Nanobody edits against an ArsR-type protein from Acrocarpospora

A proline sat at the heart of the site, in a loop just past the end of a helix, where its ring offered a nonpolar surface beside a run of accessible backbone. It belonged to the target, an HTH arsR-type domain-containing protein from Acrocarpospora, and the binder was a 123-residue nanobody (VHH). All structures and binding outcomes here came from computational prediction, and none was measured.

Target sequence: MPRVNAAPKQSPLEKSQEAQYISIFRALSEPLRLEILSLFDDEGRCACTHLEERLPISKSTISYHIKILYEAGLINIRKEGRFYHYDLRTDVFDYFVPDLLERVRGERSTRV

Starting nanobody: QVQLVETGGGLVQAGGSLRLSCVASGGTFRVYMMGWFRQAPGKERDFVAGINSATGTTYYQDSVKGRFTISRDNAKNTVYLQMNSLKPEDTAVYYCKALVRGGVLSRDLDAVWGRGTLVTVSS

Numbering ran sequentially along each chain, with no antibody scheme. At the start, the binder's M33 in CDR1 and its framework residues F37 and F47 gathered around that proline, target P56. From CDR3, K97 hydrogen-bonded to the backbone of target E52, E53 and L55, while L99, L109, D110 and A111 met target R54. In CDR2, T55 lay against target P31 and Y59 reached target E30, L32, I57 and T61. Binder Y32 rested on target E35. Each mutant was made from, and compared with, the best design so far, called the reference.

Mutant 1. On the matter of N52S+Y59K+A111G, predicted binding suffered badly. In the reference, binder Y59 had hydrogen-bonded to target E30 and lain against L32, I57 and T61. Binder A111 had touched target R54, and binder N52 had only grazed target P31. The mutant could not be placed reliably. Loss of the tyrosine was a plausible cause, but the three edits were not separated.

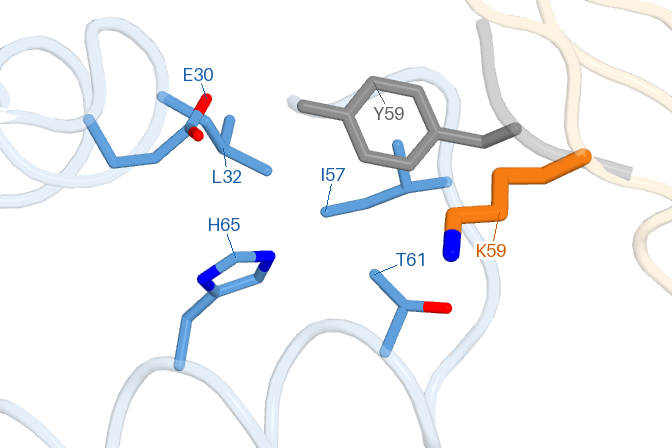
Y59K is shown with the old side chain in gray, the new one in orange, and target E30, L32, I57, T61 and H65 in blue. Dashes in these pictures mark polar contacts in a single prediction; the discussion ignores those that don't recur across predictions.

Mutant 2. The annotation for L105G+D108P+D110V was affinity-enhancing, as predicted. Binder positions 105 and 108 had no lasting contact with the target before or after. V110 gave up the aspartate's salt bridge to target R54, and binder K97 gained contact with target L55. These contacts hardly explained the gain, which may have come from a change in the shape or charge of CDR3. All three edits were carried forward.

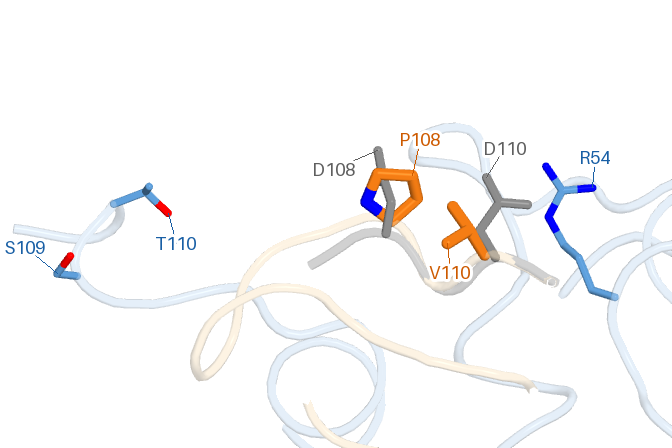
D110V and D108P are shown with target R54, S109 and T110.

Mutant 3. The computed binding outcome for M33F, against the reference, was a large loss. The binder's methionine had fitted against target L32 and P56, and with phenylalanine no dependable arrangement of the complex emerged. That space probably suited a slim, flexible side chain better than a rigid ring, so hydrophobicity alone seemed insufficient. M33 stayed.

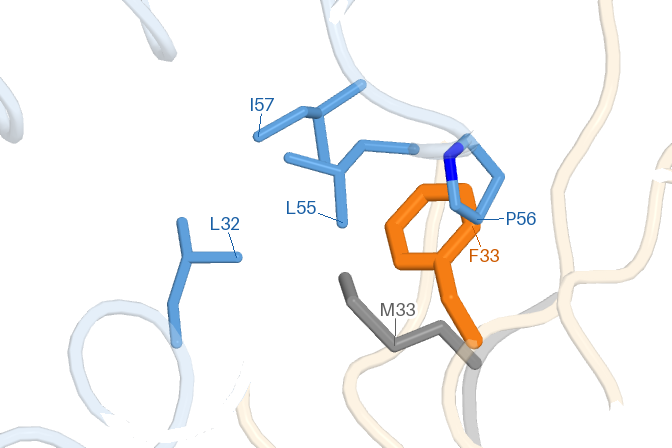
M33F is overlaid on the reference pose, with target L32, L55, P56 and I57.

Mutant 4. With T55S, the binder was expected to hold the target more avidly. Threonine had rested on target P31, which serine only brushed. Elsewhere in CDR2, N52 gained a hydrogen bond to target E35, and Y59 lost its bond to target E30. Removing a methyl group may have let the loop settle more comfortably against the target helix. T55S joined the reference.

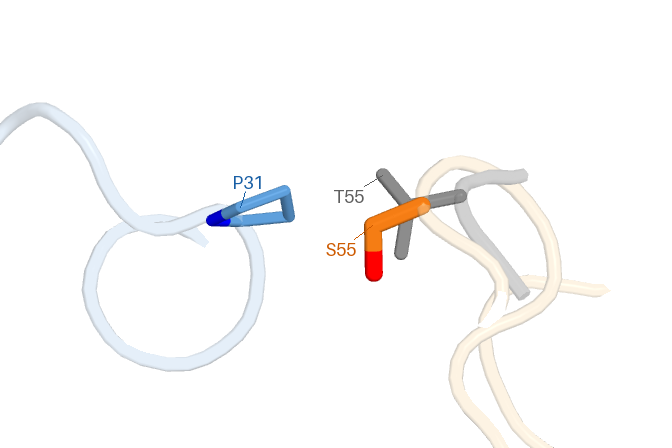
T55S is shown beside target P31.

Mutant 5. Scoring N52S+Y59E+L99I suggested much poorer predicted binding. Binder N52 had bonded to target E35, binder Y59 had covered target L32, I57 and T61, and binder L99 had leaned on target R54. The mutant's position was too uncertain for new contacts to be read. A glutamate near target E30 and a nonpolar patch looked unfavorable, though the other edits could have contributed.

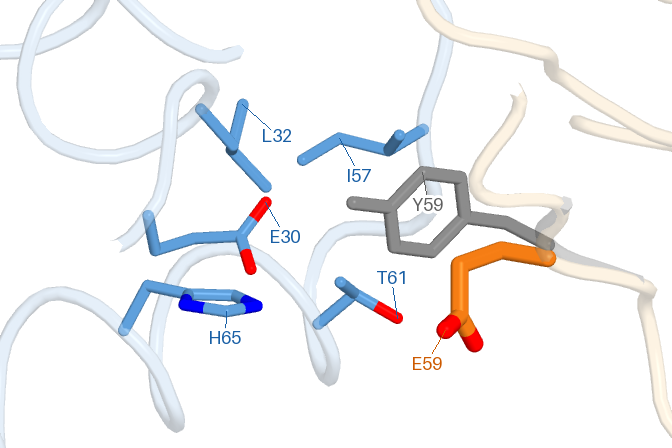
Y59E is overlaid on the reference pose, with target E30, L32, I57, T61 and H65.

Mutant 6. As for N52Q, modelled binding suffered. The longer amide kept the hydrogen bond to target E35 and added contact with target P31, while binder Y59 regained its bond to target E30. The contacts did not explain the loss, and N52 was retained.

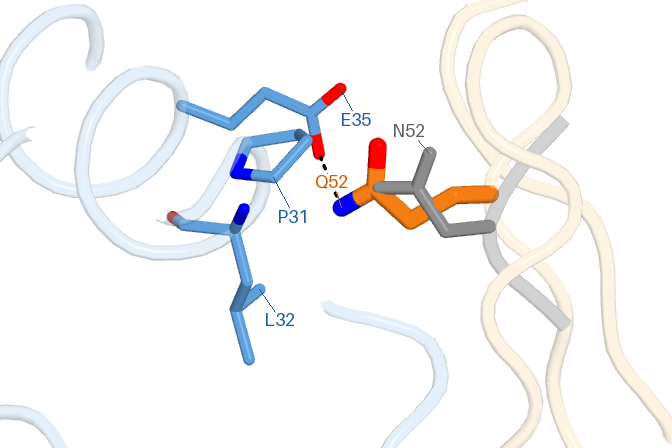
N52Q is shown with target P31, L32 and E35.

Mutant 7. Y59F was annotated as strongly affinity-reducing in the prediction. Tyrosine had lain against target L32, I57 and T61, but the binder now docked differently, with F59 against target Q17, E18, Y21 and F96. Only a hydroxyl had been removed. It seemed to help specify where the ring sat, although its hydrogen bond to target E30 was absent from this reference and so could not be the whole explanation.

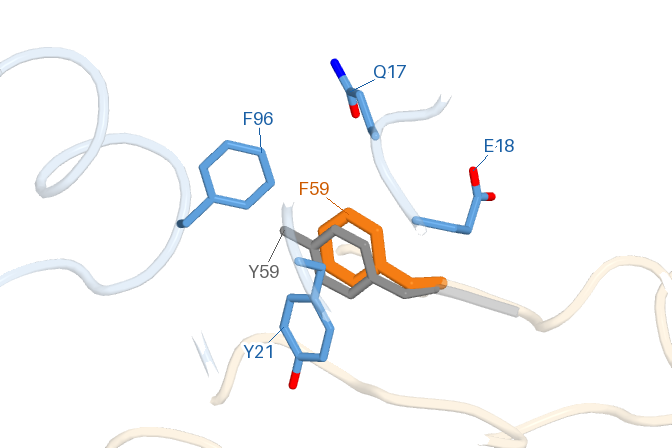
Y59F is shown with target Q17, E18, Y21 and F96, with the old binder overlaid on the mutant's pose.

Mutant 8. The predicted binding outcome for Y32I+N52T+P108S, relative to the reference, was a loss. Binder I32 still touched target E35, as the tyrosine had. T52 lost the asparagine's hydrogen bond to that glutamate, and S108 lost the proline's faint contact with target R108. The missing bond or a looser CDR3 might have been responsible, and none of the edits was kept.

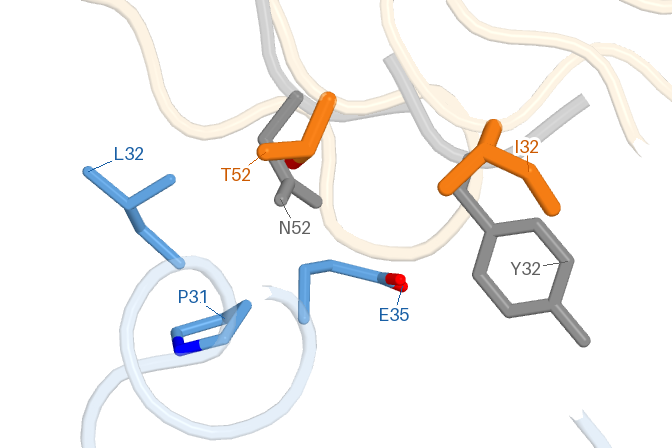
Y32I and N52T are shown with target P31, L32 and E35.

Mutant 9. With Y32M+G35L+K97E, the binder was predicted to bind far less avidly. Binder K97 had hydrogen-bonded to the backbone of target E53 and L55 while lying along R54 and P56. Binder G35 had just reached target P56, and binder Y32 had touched target E35. No trustworthy placement was found. Glutamate could not donate hydrogen bonds to backbone carbonyls as lysine had, and leucine may have crowded the proline, but neither effect was tested alone.

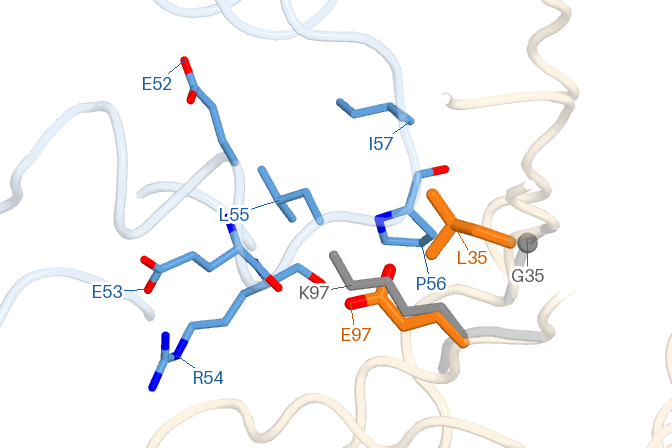
K97E and G35L are overlaid on the reference pose, with target E52 through I57.

Mutant 10. Evaluating Y32H+R101W+A111Y pointed to much weaker computed binding. Binder Y32 had met target E35, binder A111 had met target R54, and binder R101 had skimmed target S38, V104, R105 and G106. The geometry of the new complex was left unresolved. Two large aromatic rings may have been more than CDR3 could accommodate, particularly where one replaced an alanine.

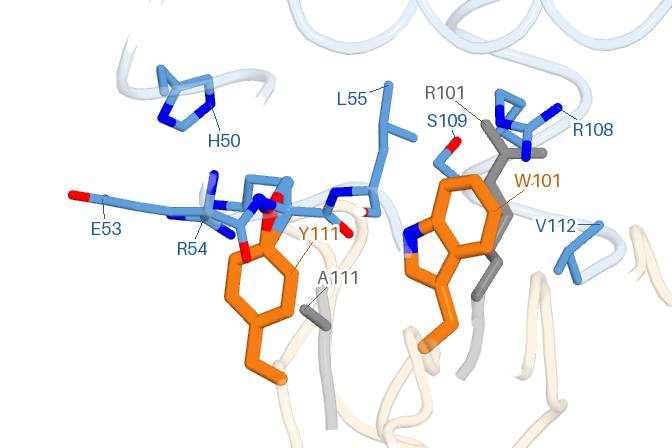
A111Y and R101W are shown with target residues including E53, R54, L55 and R108.

Mutant 11. In the case of Y59R, predicted binding suffered severely. The tyrosine's contacts with target L32, I57 and T61 gave way to a complex with no well-defined arrangement. Arginine could in principle have paired with target E30, yet the position appeared to need an uncharged ring over the nonpolar patch. That reading also fitted the earlier mutants carrying lysine or glutamate there.

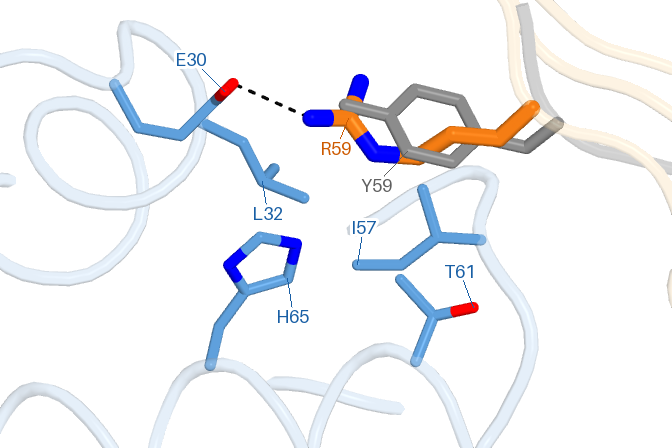
Y59R is shown with target E30, L32, I57, T61 and H65.

Mutant 12. The computed annotation for L109K was affinity-enhancing. Leucine had simply rested against target E35 and L39. Lysine kept the L39 contact, formed a salt bridge with E35 and hydrogen-bonded to target S38, while its backbone bonded to target R54. A hydrocarbon stem with a charged tip apparently suited this mixed surface. Elsewhere, binder M33 reached target I57, binder N52 traded its E35 bond for contact with target P31, and binder Y59 regained its bond to target E30 while leaving T61. L109K was carried forward.

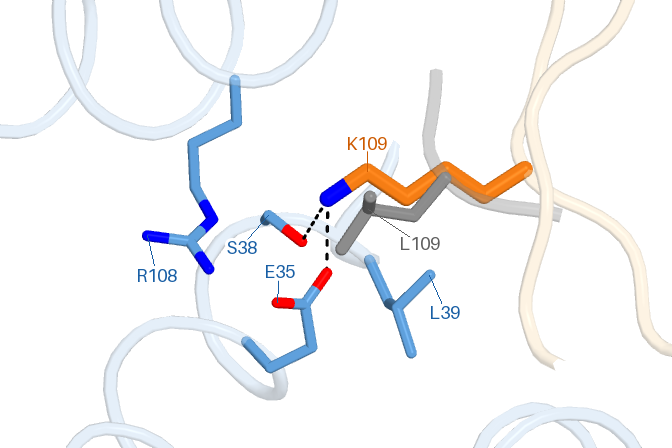
L109K is shown with target E35, S38, L39 and R108.

Mutant 13. The modelled binding outcome for K109R, set against the reference, was a loss. Arginine preserved the interactions with target E35, S38 and L39. However, the backbone bond to target R54 disappeared, a bond to the backbone of target V104 appeared, and binder L99 lost touch with target E35. Positive charge alone seemed insufficient, and the larger group may have shifted CDR3.

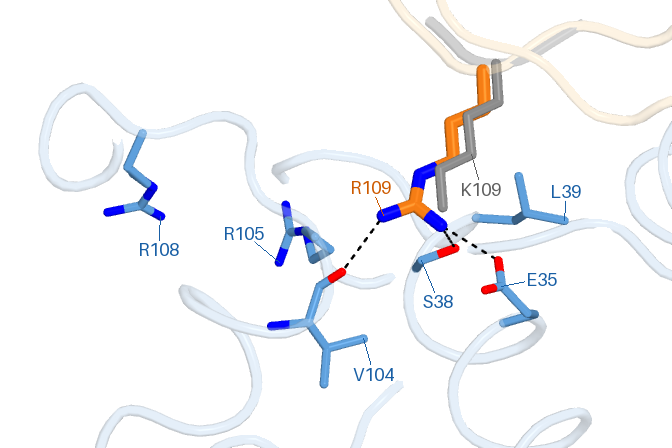
K109R is shown with target E35, S38, L39, V104, R105 and R108.

Mutant 14. With Y32I+S55T+K109F, the binder was expected to bind much less avidly. Binder I32 and T55 kept their positions' contacts with target E35 and P31, respectively. F109 lay against target S38 and L39 but made none of the lysine's polar bonds. Binder M33 also lost target E35 and I57, and binder N52 lost target P31. The missing salt bridge was a likely contributor, though the mutant also undid the favorable T55S edit.

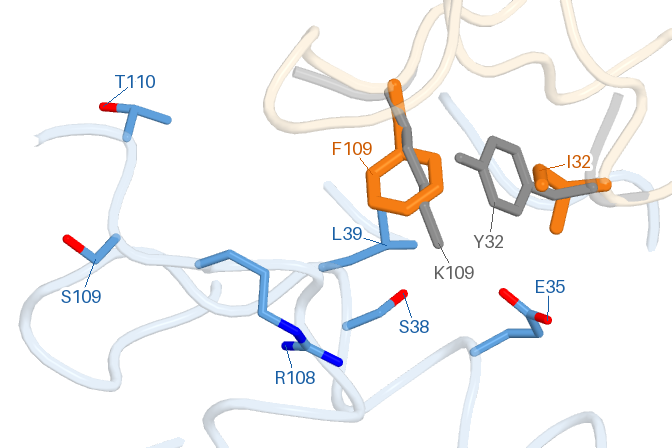
K109F and Y32I are shown with target residues including E35, S38, L39 and R108.

Mutant 15. Scoring L99N suggested poorer predicted binding. Leucine had sat against target E35 and R54, whereas asparagine only grazed those residues and P56. Binder K97 also lost its contact with target R54. Although both of the leucine's partners were charged, it had probably been using their hydrocarbon stems, which a polar amide covered less well.

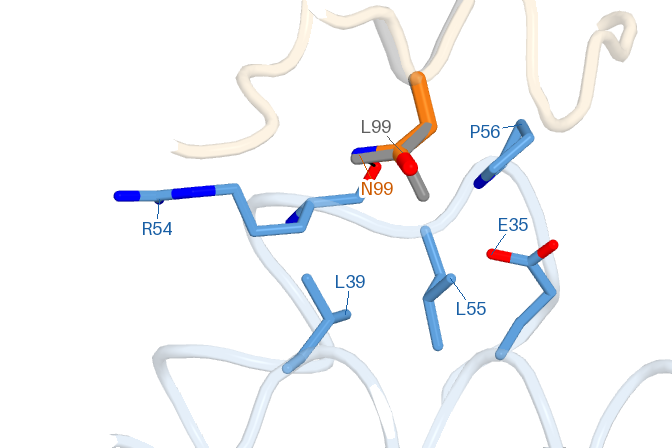
L99N is shown with target E35, L39, R54, L55 and P56.

Mutant 16. On the matter of T57I+Y59D+K109R, computed binding suffered greatly. Binder I57 met target P31 more fully than threonine had. D59 exchanged the tyrosine's contacts with target E30, L32 and I57 for hydrogen bonds to target T61 and the S58 backbone. R109 kept its bonds to target E35 and S38 and added a salt bridge to E107, but lost L39 and R54. Binder M33, N52 and K97 lost target I57, P31 and L55, respectively. The new polar bonds apparently did not repay the lost packing.

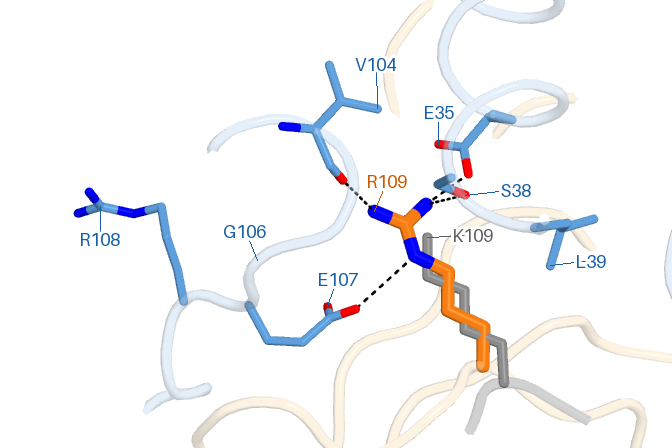
K109R is shown with target residues including E35, S38, L39 and E107.

Mutant 17. Y32L+L99Y+K109L was annotated as sharply reducing predicted affinity. Binder L32 still touched target E35. Y99 kept target E35 and R54, added L39 and L55, and hydrogen-bonded to S38. Of the lysine's partners, L109 retained only target S38, with no hydrogen bond. Binder M33, N52 and K97 shed the same contacts as in mutant 16. The lost salt bridge or crowding by the tyrosine may have outweighed the added contacts.

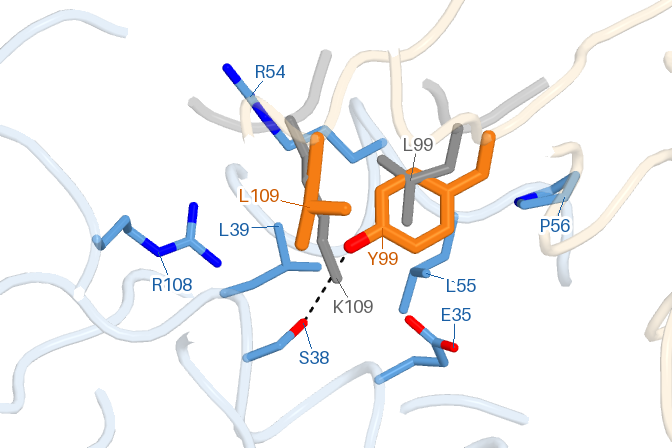
L99Y and K109L are shown with target residues including E35, S38, L39, R54 and L55.

Mutant 18. The predicted binding outcome for G50I+N52D+Y59M, compared with the reference, was a heavy loss. Binder G50 had brushed target P56 and I57, while binder N52 and Y59 had covered target E30 through L32 and I57. The binder now sat differently, with its I50 on target I22 and F25, its D52 on target Y21, and its M59 on target E18 and Y21. Added bulk beside the proline and removal of the tyrosine could each have disfavored the earlier placement.

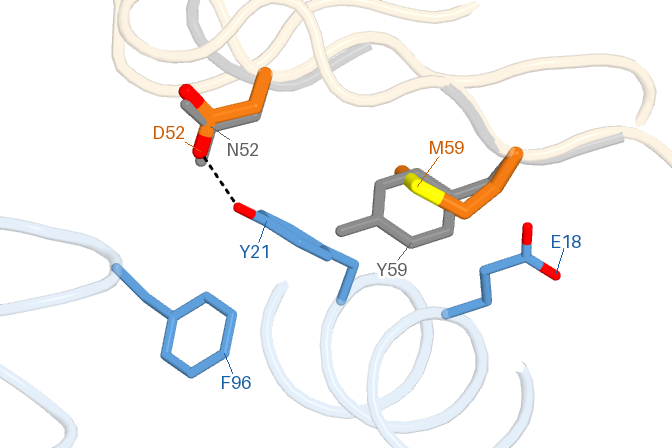
Y59M and N52D are shown with target E18, Y21 and F96, with the old binder overlaid on the mutant's pose.

Mutant 19. With R30P+Y32M+Y59F, the modelled binder held the target far less avidly. Binder R30 had lightly touched target E107 and T110, and proline made no lasting contact. The docking changed: binder position 32 moved from target E35 to V97 and L100, and position 59 from target E30, L32 and I57 to E18, Y21, I22 and F25. Y59F alone had produced a similar move in mutant 7, making it the likeliest cause.

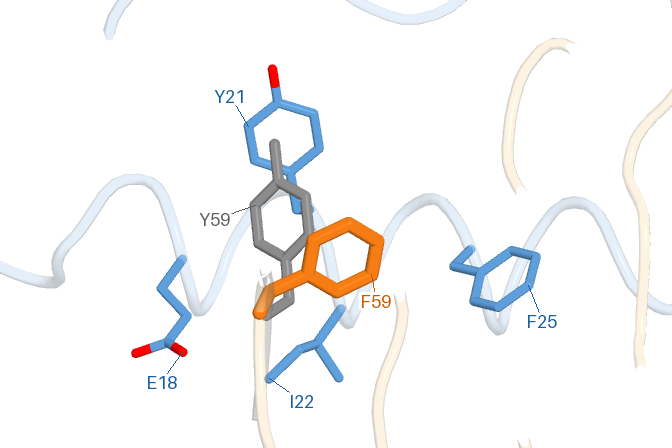
Y59F is shown with target E18, Y21, I22 and F25, with the old binder overlaid on the mutant's pose.

The best design overall was mutant 12, which carried T55S+L105G+D108P+L109K+D110V. It was predicted to bind far better than the starting nanobody, and its interface was modelled with confidence.

Final nanobody: QVQLVETGGGLVQAGGSLRLSCVASGGTFRVYMMGWFRQAPGKERDFVAGINSASGTTYYQDSVKGRFTISRDNAKNTVYLQMNSLKPEDTAVYYCKALVRGGVGSRPKVAVWGRGTLVTVSS

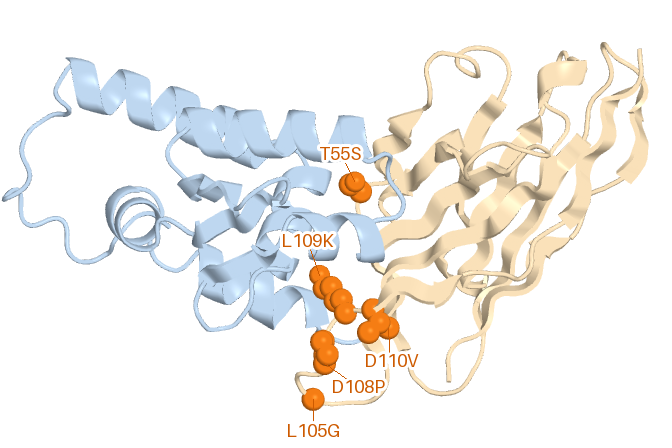
The whole final complex is shown with the target in pale blue, the binder in pale orange, and the side chains that differ from the start as orange spheres.

Taken together, the predictions favored a binder that enclosed target P56 with nonpolar side chains and hydrogen-bonded to the backbone just before it. Binder M33, F37 and F47 formed the enclosure, with flexible methionine much preferred to phenylalanine at 33; the two framework rings were never varied. Binder K97 supplied the bonds to the backbone of target E52, E53 and L55. Its replacement with an acid fared badly, as did added bulk at binder G35, G50 or A111, though each was tried only alongside other edits.

Along the target helix, the predictions favored side chains that combined a nonpolar body with a polar tip. Tyrosine at binder position 59 covered target L32 and I57 while bonding to E30, and every mutant that replaced it, even with phenylalanine, fared far worse. Lysine at binder position 109 lay against target L39 and bonded to E35 and S38, outperforming both leucine and arginine. Around these, the binder did better with leucine than asparagine at 99, asparagine than glutamine at 52, and serine than threonine at 55. Binder G105, P108 and V110 were favored as a set, despite the loss of a salt bridge to target R54. Above all, the predictions argued against crowding the target's loop proline, or giving up binder Y59 or K109 in exchange for extra contacts elsewhere.